Student: A phenylalanine on one helix of phosphopantetheine adenylyltransferase marks this binding site, which also takes in a strand and a second helix bearing two tyrosines.

The target sequence is: MVVYPGTFDPLTQGHIDIVRRALFLFENITIACYASPIIGDRTSYLSLSERVRLIKEVFSDSPNIKVVSFKGLLVDFVKQNNTPIILRGLRSVADFDYELQLAYMNYRLSPEIETVFLSAREGYNYISGTLVREIMELGGDISSFVPVPISEWLKKRKK

The starting minibinder, 65 residues long, is: GRSPYTFILIQVYEEHSLQTIEEMERYAKRAVPRLEKEFPGEKYRLEKKVKGGIVSLNIYDITHD

This is the structural model for those sequences.
Amino acid sequence: MVVYPGTFDPLTQGHIDIVRRALFLFENITIACYASPIIGDRTSYLSLSERVRLIKEVFSDSPNIKVVSFKGLLVDFVKQNNTPIILRGLRSVADFDYELQLAYMNYRLSPEIETVFLSAREGYNYISGTLVREIMELGGDISSFVPVPISEWLKKRKK
Amino acid sequence: GRSPYTFILIQVYEEHSLQTIEEMERYAKRAVPRLEKEFPGEKYRLEKKVKGGIVSLNIYDITHD
């Protein structure tokens, strides 16, 4: 059992690459969408309900993938898992140093929780939710960076 | 150098991290035949490396070695 946490605002092809490859390692993956602790979604591009619904749609053909939301400390959520493992993706060397610090902090909060990393494949390592949001705000086409259900949803919202 | 298909890192902090490493090594060993079944004609090899308190489990595509 492994938990793949993130904001997924929006879910990108980089996230999908990580999940698809992780399924060769793990029989079941829980995608855990972080609910903002701030009232409403004023700092997020998509509401929590939109993010969860779209992720479920993208993975609707994958019975081994569960999609949930959580709030509060990640480690508190993950403790509900038997042998809890946090899965994170790595895109660059700079990501690695930062992710190791976060993994150590989570370990110090709950020593039974371990973090495991998968590297992004070539062709996916440049994609981030922040870049997608920036391109959209500038009027660019994001269809190659996100799955079709998400690109169609976002186009409807732009007017 | 060769880029791995799957690259797993585990930071070793304490004794229970060794249990996680053993579990992940078991999963990685299982993943090799799954990859070869999904992609007929391709070959994969698992390599384990330990350096500086970090364990890496790398699955390489070796089809053309």
């Amino acid at each position: 059992m492994v938990v793949y946490p993130g904001t997924f605002d929006p879910l990108t092809q980089g996230h999908i690459d990580i999940v698809r490859r992780a399924l060769f390692l793990f029989e079941n993956i829980t995608i855990a969408c972080y609910a903002s602790p701030i009232i409403g979604d004023r700092t997020s591009y998509l509401s929590l309900s939109e993010r969860v619904r779209l992720i479920k749609e993208v993975f609707s053909d994958s019975p081994n993938i569960k999609v949930v939301s959580f709030k509060g400390l990640l480690v508190d959520f993950v403790k509900q898992n038997n042998t809890p493992i946090i899965l994170r993706g790595l895109r660059s060397v700079a990501d690695f140093d930062y992710e190791l610090q976060l993994a150590y902090m989570n370990y110090r909060l709950s020593p039974e929780i371990e973090t495991v990393f998968l590297s992004a494949r070539e062709g996916y390592n440049y994609i981030s939710g922040t870049l997608v949001r920036e391109i959209m705000e500038l009027g660019g086409d994001i269809s190659s960076f996100v799955p079709v259900p998400i690109s169609e949803w976002l186009k409807k919202r732009k007017k | 150098g060769r880029s791995p298909y799957t690259f797993i890192l585990i930071q070793v902090y304490e004794e229970h991290s060794l249990q996680t490493i053993e579990e992940m090594e078991r999963y990685a060993k299982r993943a090799v035949p799954r990859l070869e079944k999904e992609f007929p004609g391709e070959k994969y090899r698992l390599e384990k490396k330990v350096k500086g308190g970090i364990v890496s489990l790398n699955i390489y595509d070796i089809t053309h070695d």

How do they meet?

Tutor: That phenylalanine, target F24, faces the binder's helix. The binder's first strand pairs with the target at F117, and the loop after it reaches target Y104 and Y107. All the structures and binding effects here are predicted, not measured.

Student: The first trial combines I8L in the binder's first strand with E14D in its loop. What happens?

Tutor: The modelled interaction is about unchanged, so the start remains the running best. Binder I8 rests on target L25, whereas leucine meets V116 and L118, trading one nonpolar surface for another. Binder D14 keeps the hydrogen bond and packing with target Y107, but lies near the like charge of target E114.

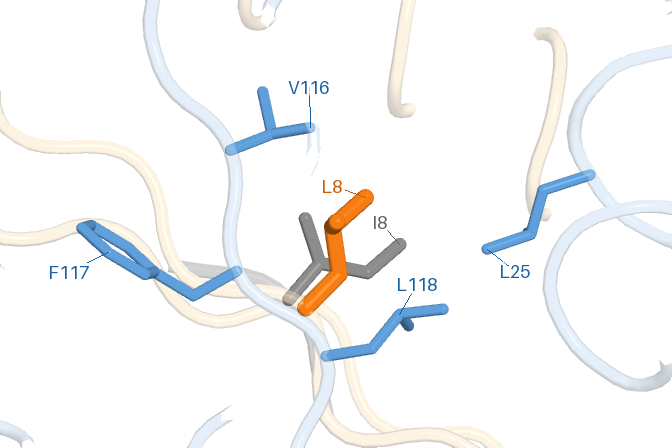
I8L, with the old side chain gray, the new one orange, and target L25, V116, F117 and L118 blue. Here and below, any dashes link polar atoms that lie close in one sampled model; the discussion ignores those that don't recur across predictions.

Student: What about T6I, in the same strand?

Tutor: The modelled interaction gets much stronger, and this becomes the running best. Threonine only grazes target R21 and L118, while isoleucine settles against L25. Replacing a hydroxyl with hydrocarbon probably suits this largely nonpolar patch, while keeping the branched shape that strands favor.

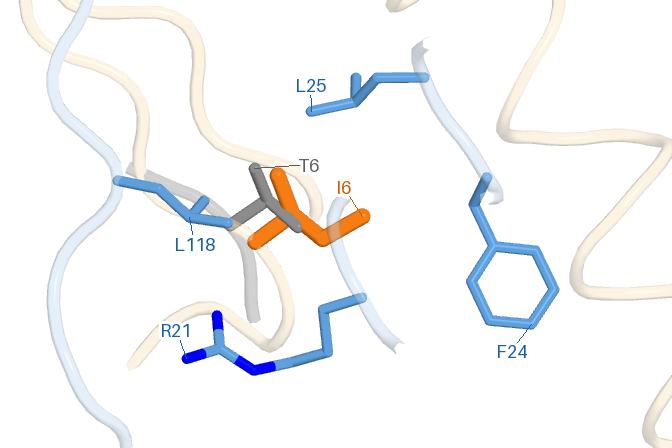
T6I beside target R21, F24, L25 and L118.

Student: And Y27W, in the binder's helix?

Tutor: It weakens the modelled interaction and is dropped. Tyrosine lies against target L25 and F26; tryptophan keeps F26 but exchanges L25 for I85. Binder Y13 also loses its hydrogen bond to the backbone of target Y104, so the larger ring may shift how the binder sits.

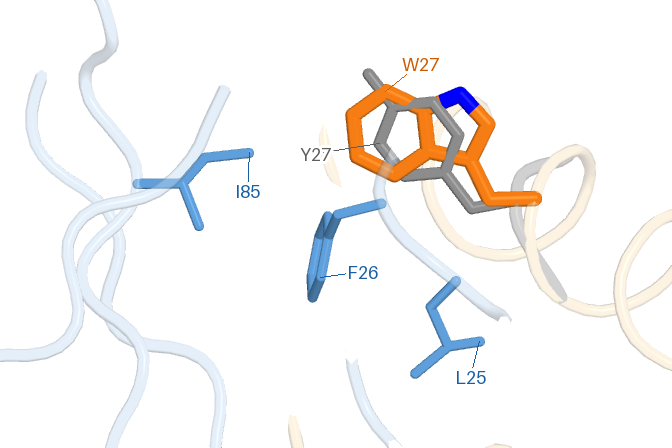
Y27W beside target L25, F26 and I85.

Student: How do I6L in the strand and Y13L in the loop fare together?

Tutor: The modelled interaction gets weaker, so neither stays. Binder position 6 moves from target L25 to R21 and L118. Binder L13 still touches target Y104 and Y107, but has no hydroxyl to bond with the Y104 backbone. Binder I54 also leaves target F96. Either substitution could be responsible.

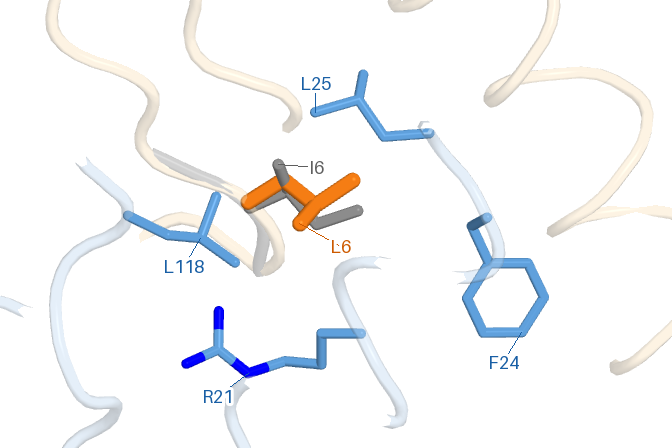
I6L among target R21, F24, L25 and L118.

Student: What does A31L do in the helix?

Tutor: It makes the modelled interaction much weaker and is set aside. Alanine's methyl group sits against target F24, and with leucine the binder cannot be placed reliably. There may be too little room, though no trustworthy new contacts are available to show it.

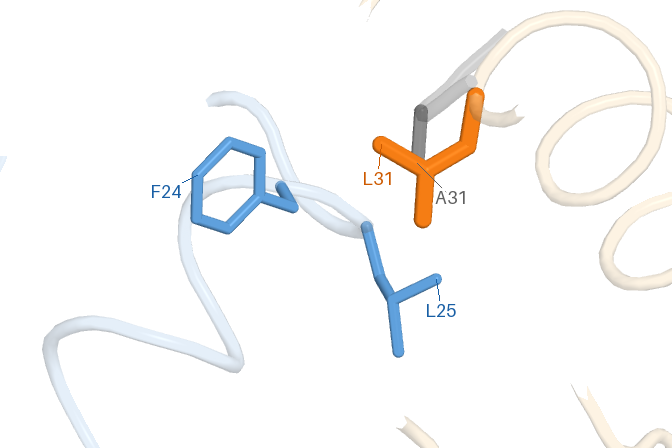
A31L with target F24 and L25.

Student: And Y13A, in the loop?

Tutor: The modelled interaction is much weaker, so tyrosine stays. Alanine still touches target Y107, but loses both the packing and the backbone hydrogen bond with Y104. Binder E14 loses its hydrogen bond to target Y107 as well. The ring appears to cover the target's tyrosines and help position the loop.

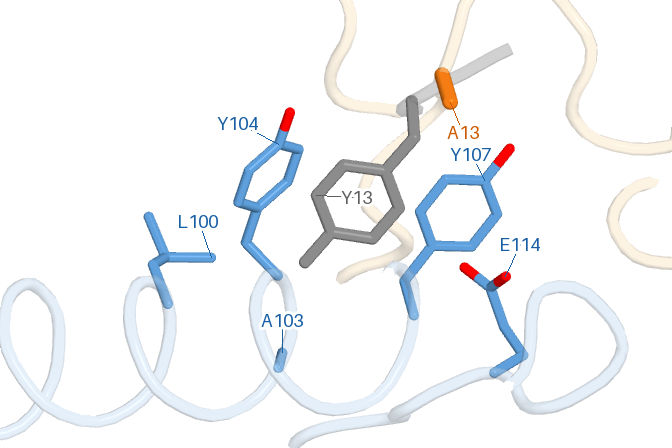
Y13A with target L100, A103, Y104, Y107 and E114.

Student: What follows from H16Y and R34V, toward opposite ends of the helix?

Tutor: A much weaker modelled interaction, and both are discarded. Binder H16 touches target Y107 and hydrogen-bonds to E114 and the P111 backbone. Binder R34 lies against target F24 and bonds to its backbone. The variant has no dependable bound arrangement. Losing those polar contacts is a plausible cause, but the trial cannot separate the two substitutions.

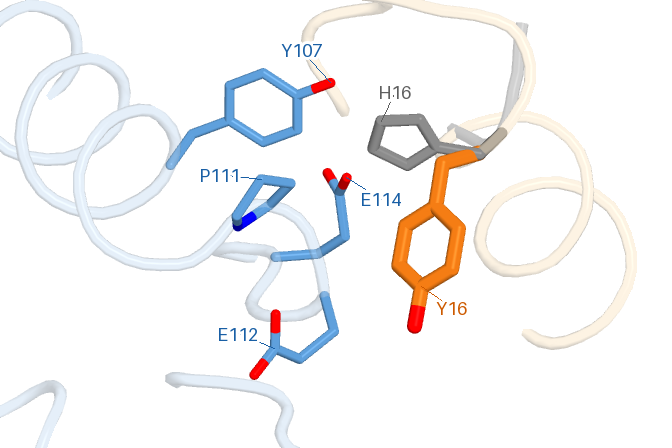
H16Y near target Y107, P111, E112 and E114.

Student: How about L35F, also in the helix?

Tutor: The modelled interaction weakens sharply, and the running best stands. Both side chains touch target F24, but with phenylalanine, binder F39 loses target F24, binder I10 loses target V116, and binder Y13 loses its bond to target Y104. The ring's bulk seems to disturb the fit well beyond its own position.

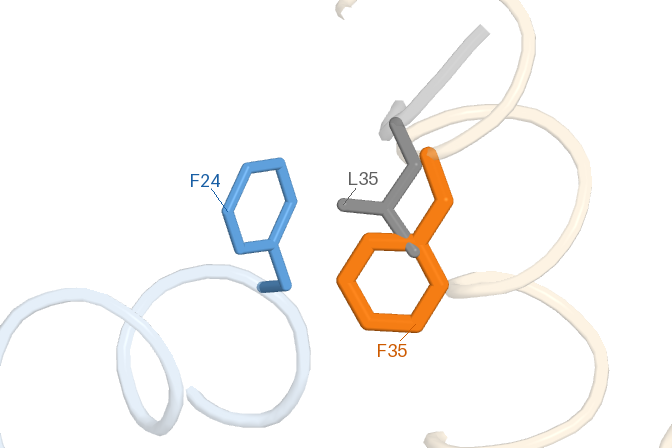
L35F next to target F24.

Student: And R34Y, one position earlier?

Tutor: Here too the modelled interaction gets much weaker, so arginine remains. Tyrosine preserves the packing against target F24 but not the hydrogen bond to its backbone, and binder I10 parts from target V116. Arginine's long, flexible chain can probably both cover the ring and reach the carbonyl, which a rigid tyrosine cannot.

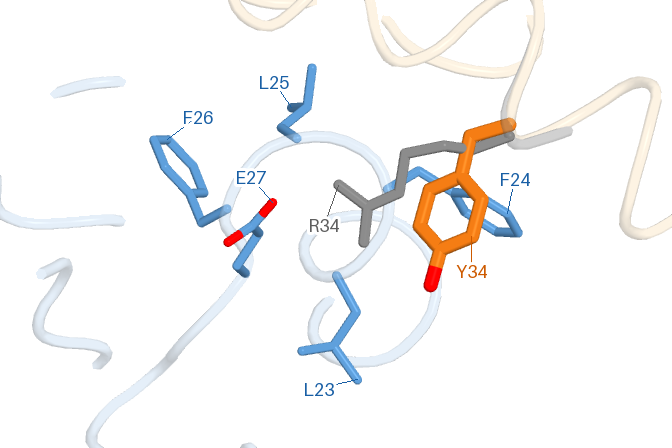
R34Y alongside target L23, F24, L25, F26 and E27.

Student: What does L35I do?

Tutor: It strengthens the modelled interaction and joins T6I in the running best. Isoleucine touches target F24, as leucine does. Binder Y5 gains contact with target F24 and binder A31 with target L25, while binder F39 loses F24. Given the phenylalanine result, a compact aliphatic side chain seems to fit here, with the branch point tuning the packing.

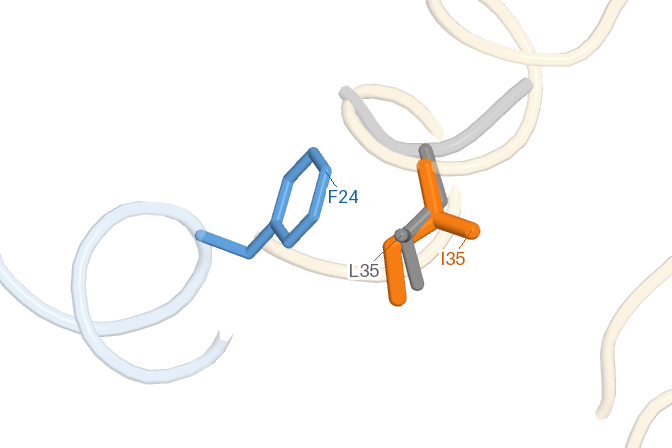
L35I next to target F24.

Student: What about E14D in the loop, this time alone?

Tutor: The modelled interaction gets stronger, and D14 is carried forward. Both acids touch target Y107 and hydrogen-bond to it. Aspartate also sits near negatively charged target E114, and binder A31 loses target L25, so the contacts do not explain the gain. Its earlier neutral result comes with I8L and on a different background.

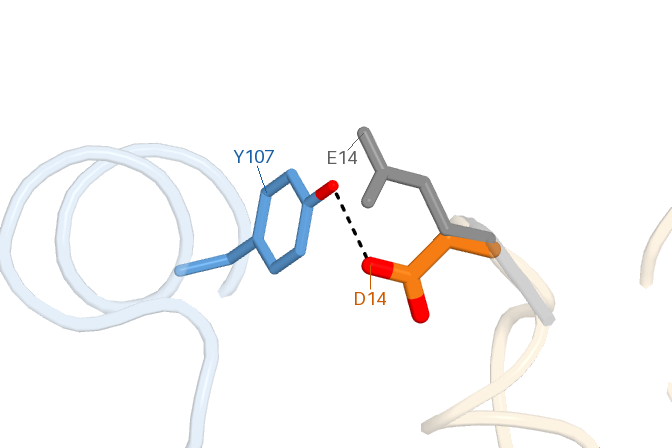
E14D beside target Y107.

Student: And E23I, in the helix?

Tutor: The modelled interaction stays about level, and the substitution is not kept. Glutamate only brushes target I85, and isoleucine makes no lasting contact with the target. A nonpolar side chain presumably adds little when it has nothing to bury itself against.

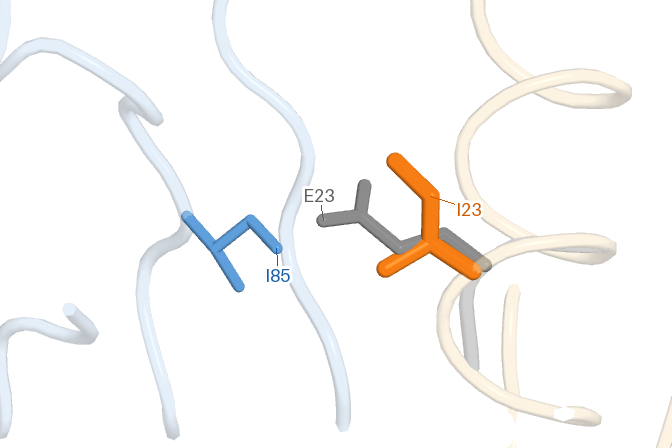
E23I with target I85.

Student: How does A31L fare on the present running best?

Tutor: Again the modelled interaction is much weaker, so alanine stays. Its contact with target F24 gives way to a complex that cannot be modelled with confidence. The same result on two backgrounds supports the idea that space here is tight.

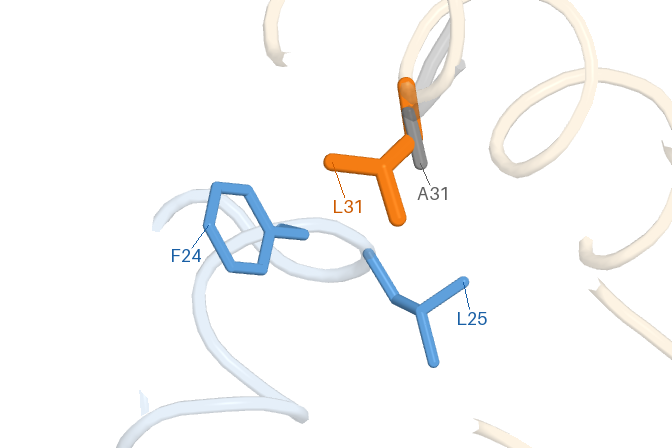
A31L, laid onto the earlier design's pose, with target F24 and L25.

Student: What happens with I8F and Q11M, both in the first strand?

Tutor: The modelled interaction gets weaker, and both are left behind. Binder I8 touches target L25, while phenylalanine also reaches F26, V116, F117 and L118. Binder Q11 hardly meets target L100 and E114, while methionine rests on L100. However, binder Y13 loses its bond to target Y104, and binder M24 loses target V116. The added packing may cost fit elsewhere, though neither substitution is isolated.

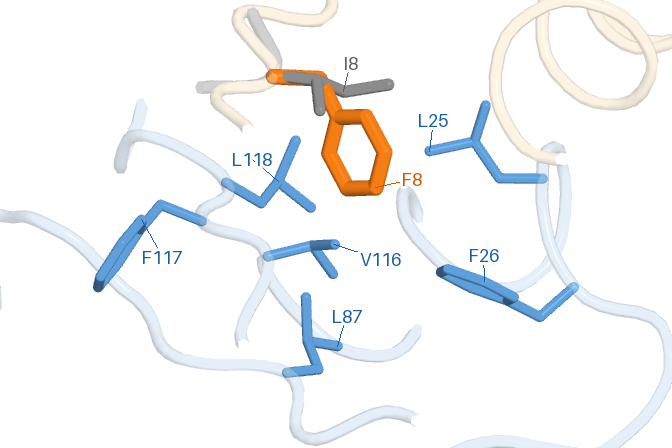
I8F among target L25, F26, L87, V116, F117 and L118.

Student: And Y27R, in the helix?

Tutor: There is little change in the modelled interaction, so the running best keeps tyrosine. Arginine retains the contact with target F26 and adds packing and a backbone hydrogen bond with L25. Binder M24 gains target L25 as binder I6 loses it, so the changes may roughly cancel.

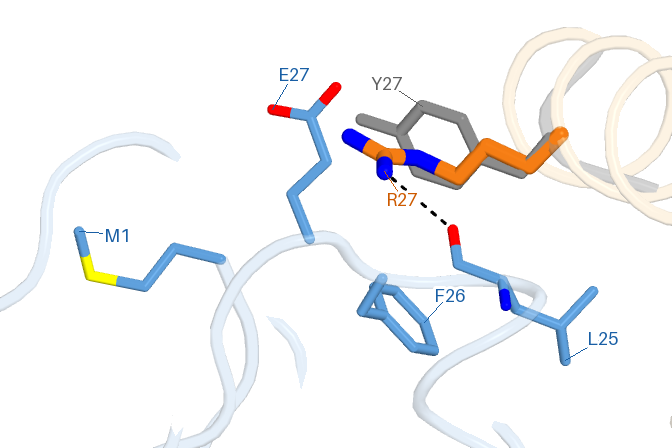
Y27R near target M1, L25, F26 and E27.

Student: What about F7R with L9I, in the first strand?

Tutor: The modelled interaction gets stronger, and both enter the running best. Like the residues they replace, binder R7 lies against target S119 and binder I9 against target F96 and F117, keeping the backbone hydrogen bonds to S119 and F117. Binder I6 shifts from target L25 to R21, and binder H16 loses a bond to the backbone of target E112. These contacts offer no clear reason for the gain, and the credit belongs to the pair.

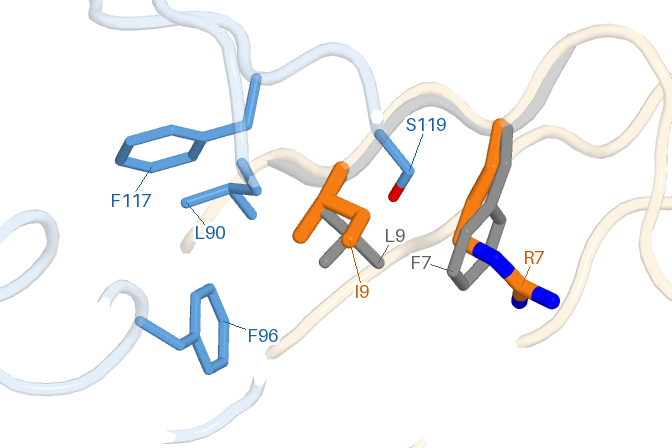
L9I and F7R with target L90, F96, F117 and S119.

Student: Which design is best overall?

Tutor: The one carrying T6I, F7R, L9I, E14D and L35I. Its interface is confidently predicted, and its modelled interaction is much stronger than the start's.

Its sequence is: GRSPYIRIIIQVYDEHSLQTIEEMERYAKRAVPRIEKEFPGEKYRLEKKVKGGIVSLNIYDITHD

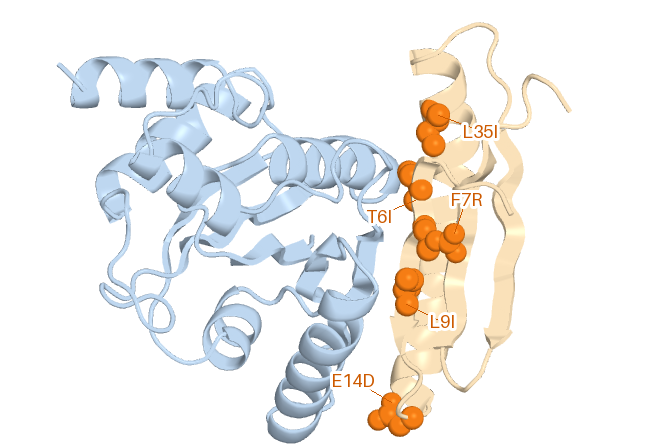
The whole final complex, with the target pale blue, the binder pale orange, and side chains that differ from the start as orange spheres.

Student: So what does this target want from a binder?

Tutor: Around target F24, the predictions favor a closely fitted binder helix: small alanine at 31, isoleucine at 35, and arginine at 34, which bonds to the F24 backbone and, in the best design, forms a salt bridge with target E27.

They also favor a binder strand paired with the backbone of target F117 and S119, carrying isoleucine at 6 and the combination of R7 and I9. In the binder's loop, they prefer tyrosine at 13 against target Y104 and Y107, and aspartate at 14 bonding to Y107. Nearby, binder H16 and S17 offer hydrogen bonds to target E114.

The predictions argue against removing the Y13 ring or the R34 hydrogen bond, and against added bulk such as tryptophan at binder position 27, leucine at 31 or phenylalanine at 35.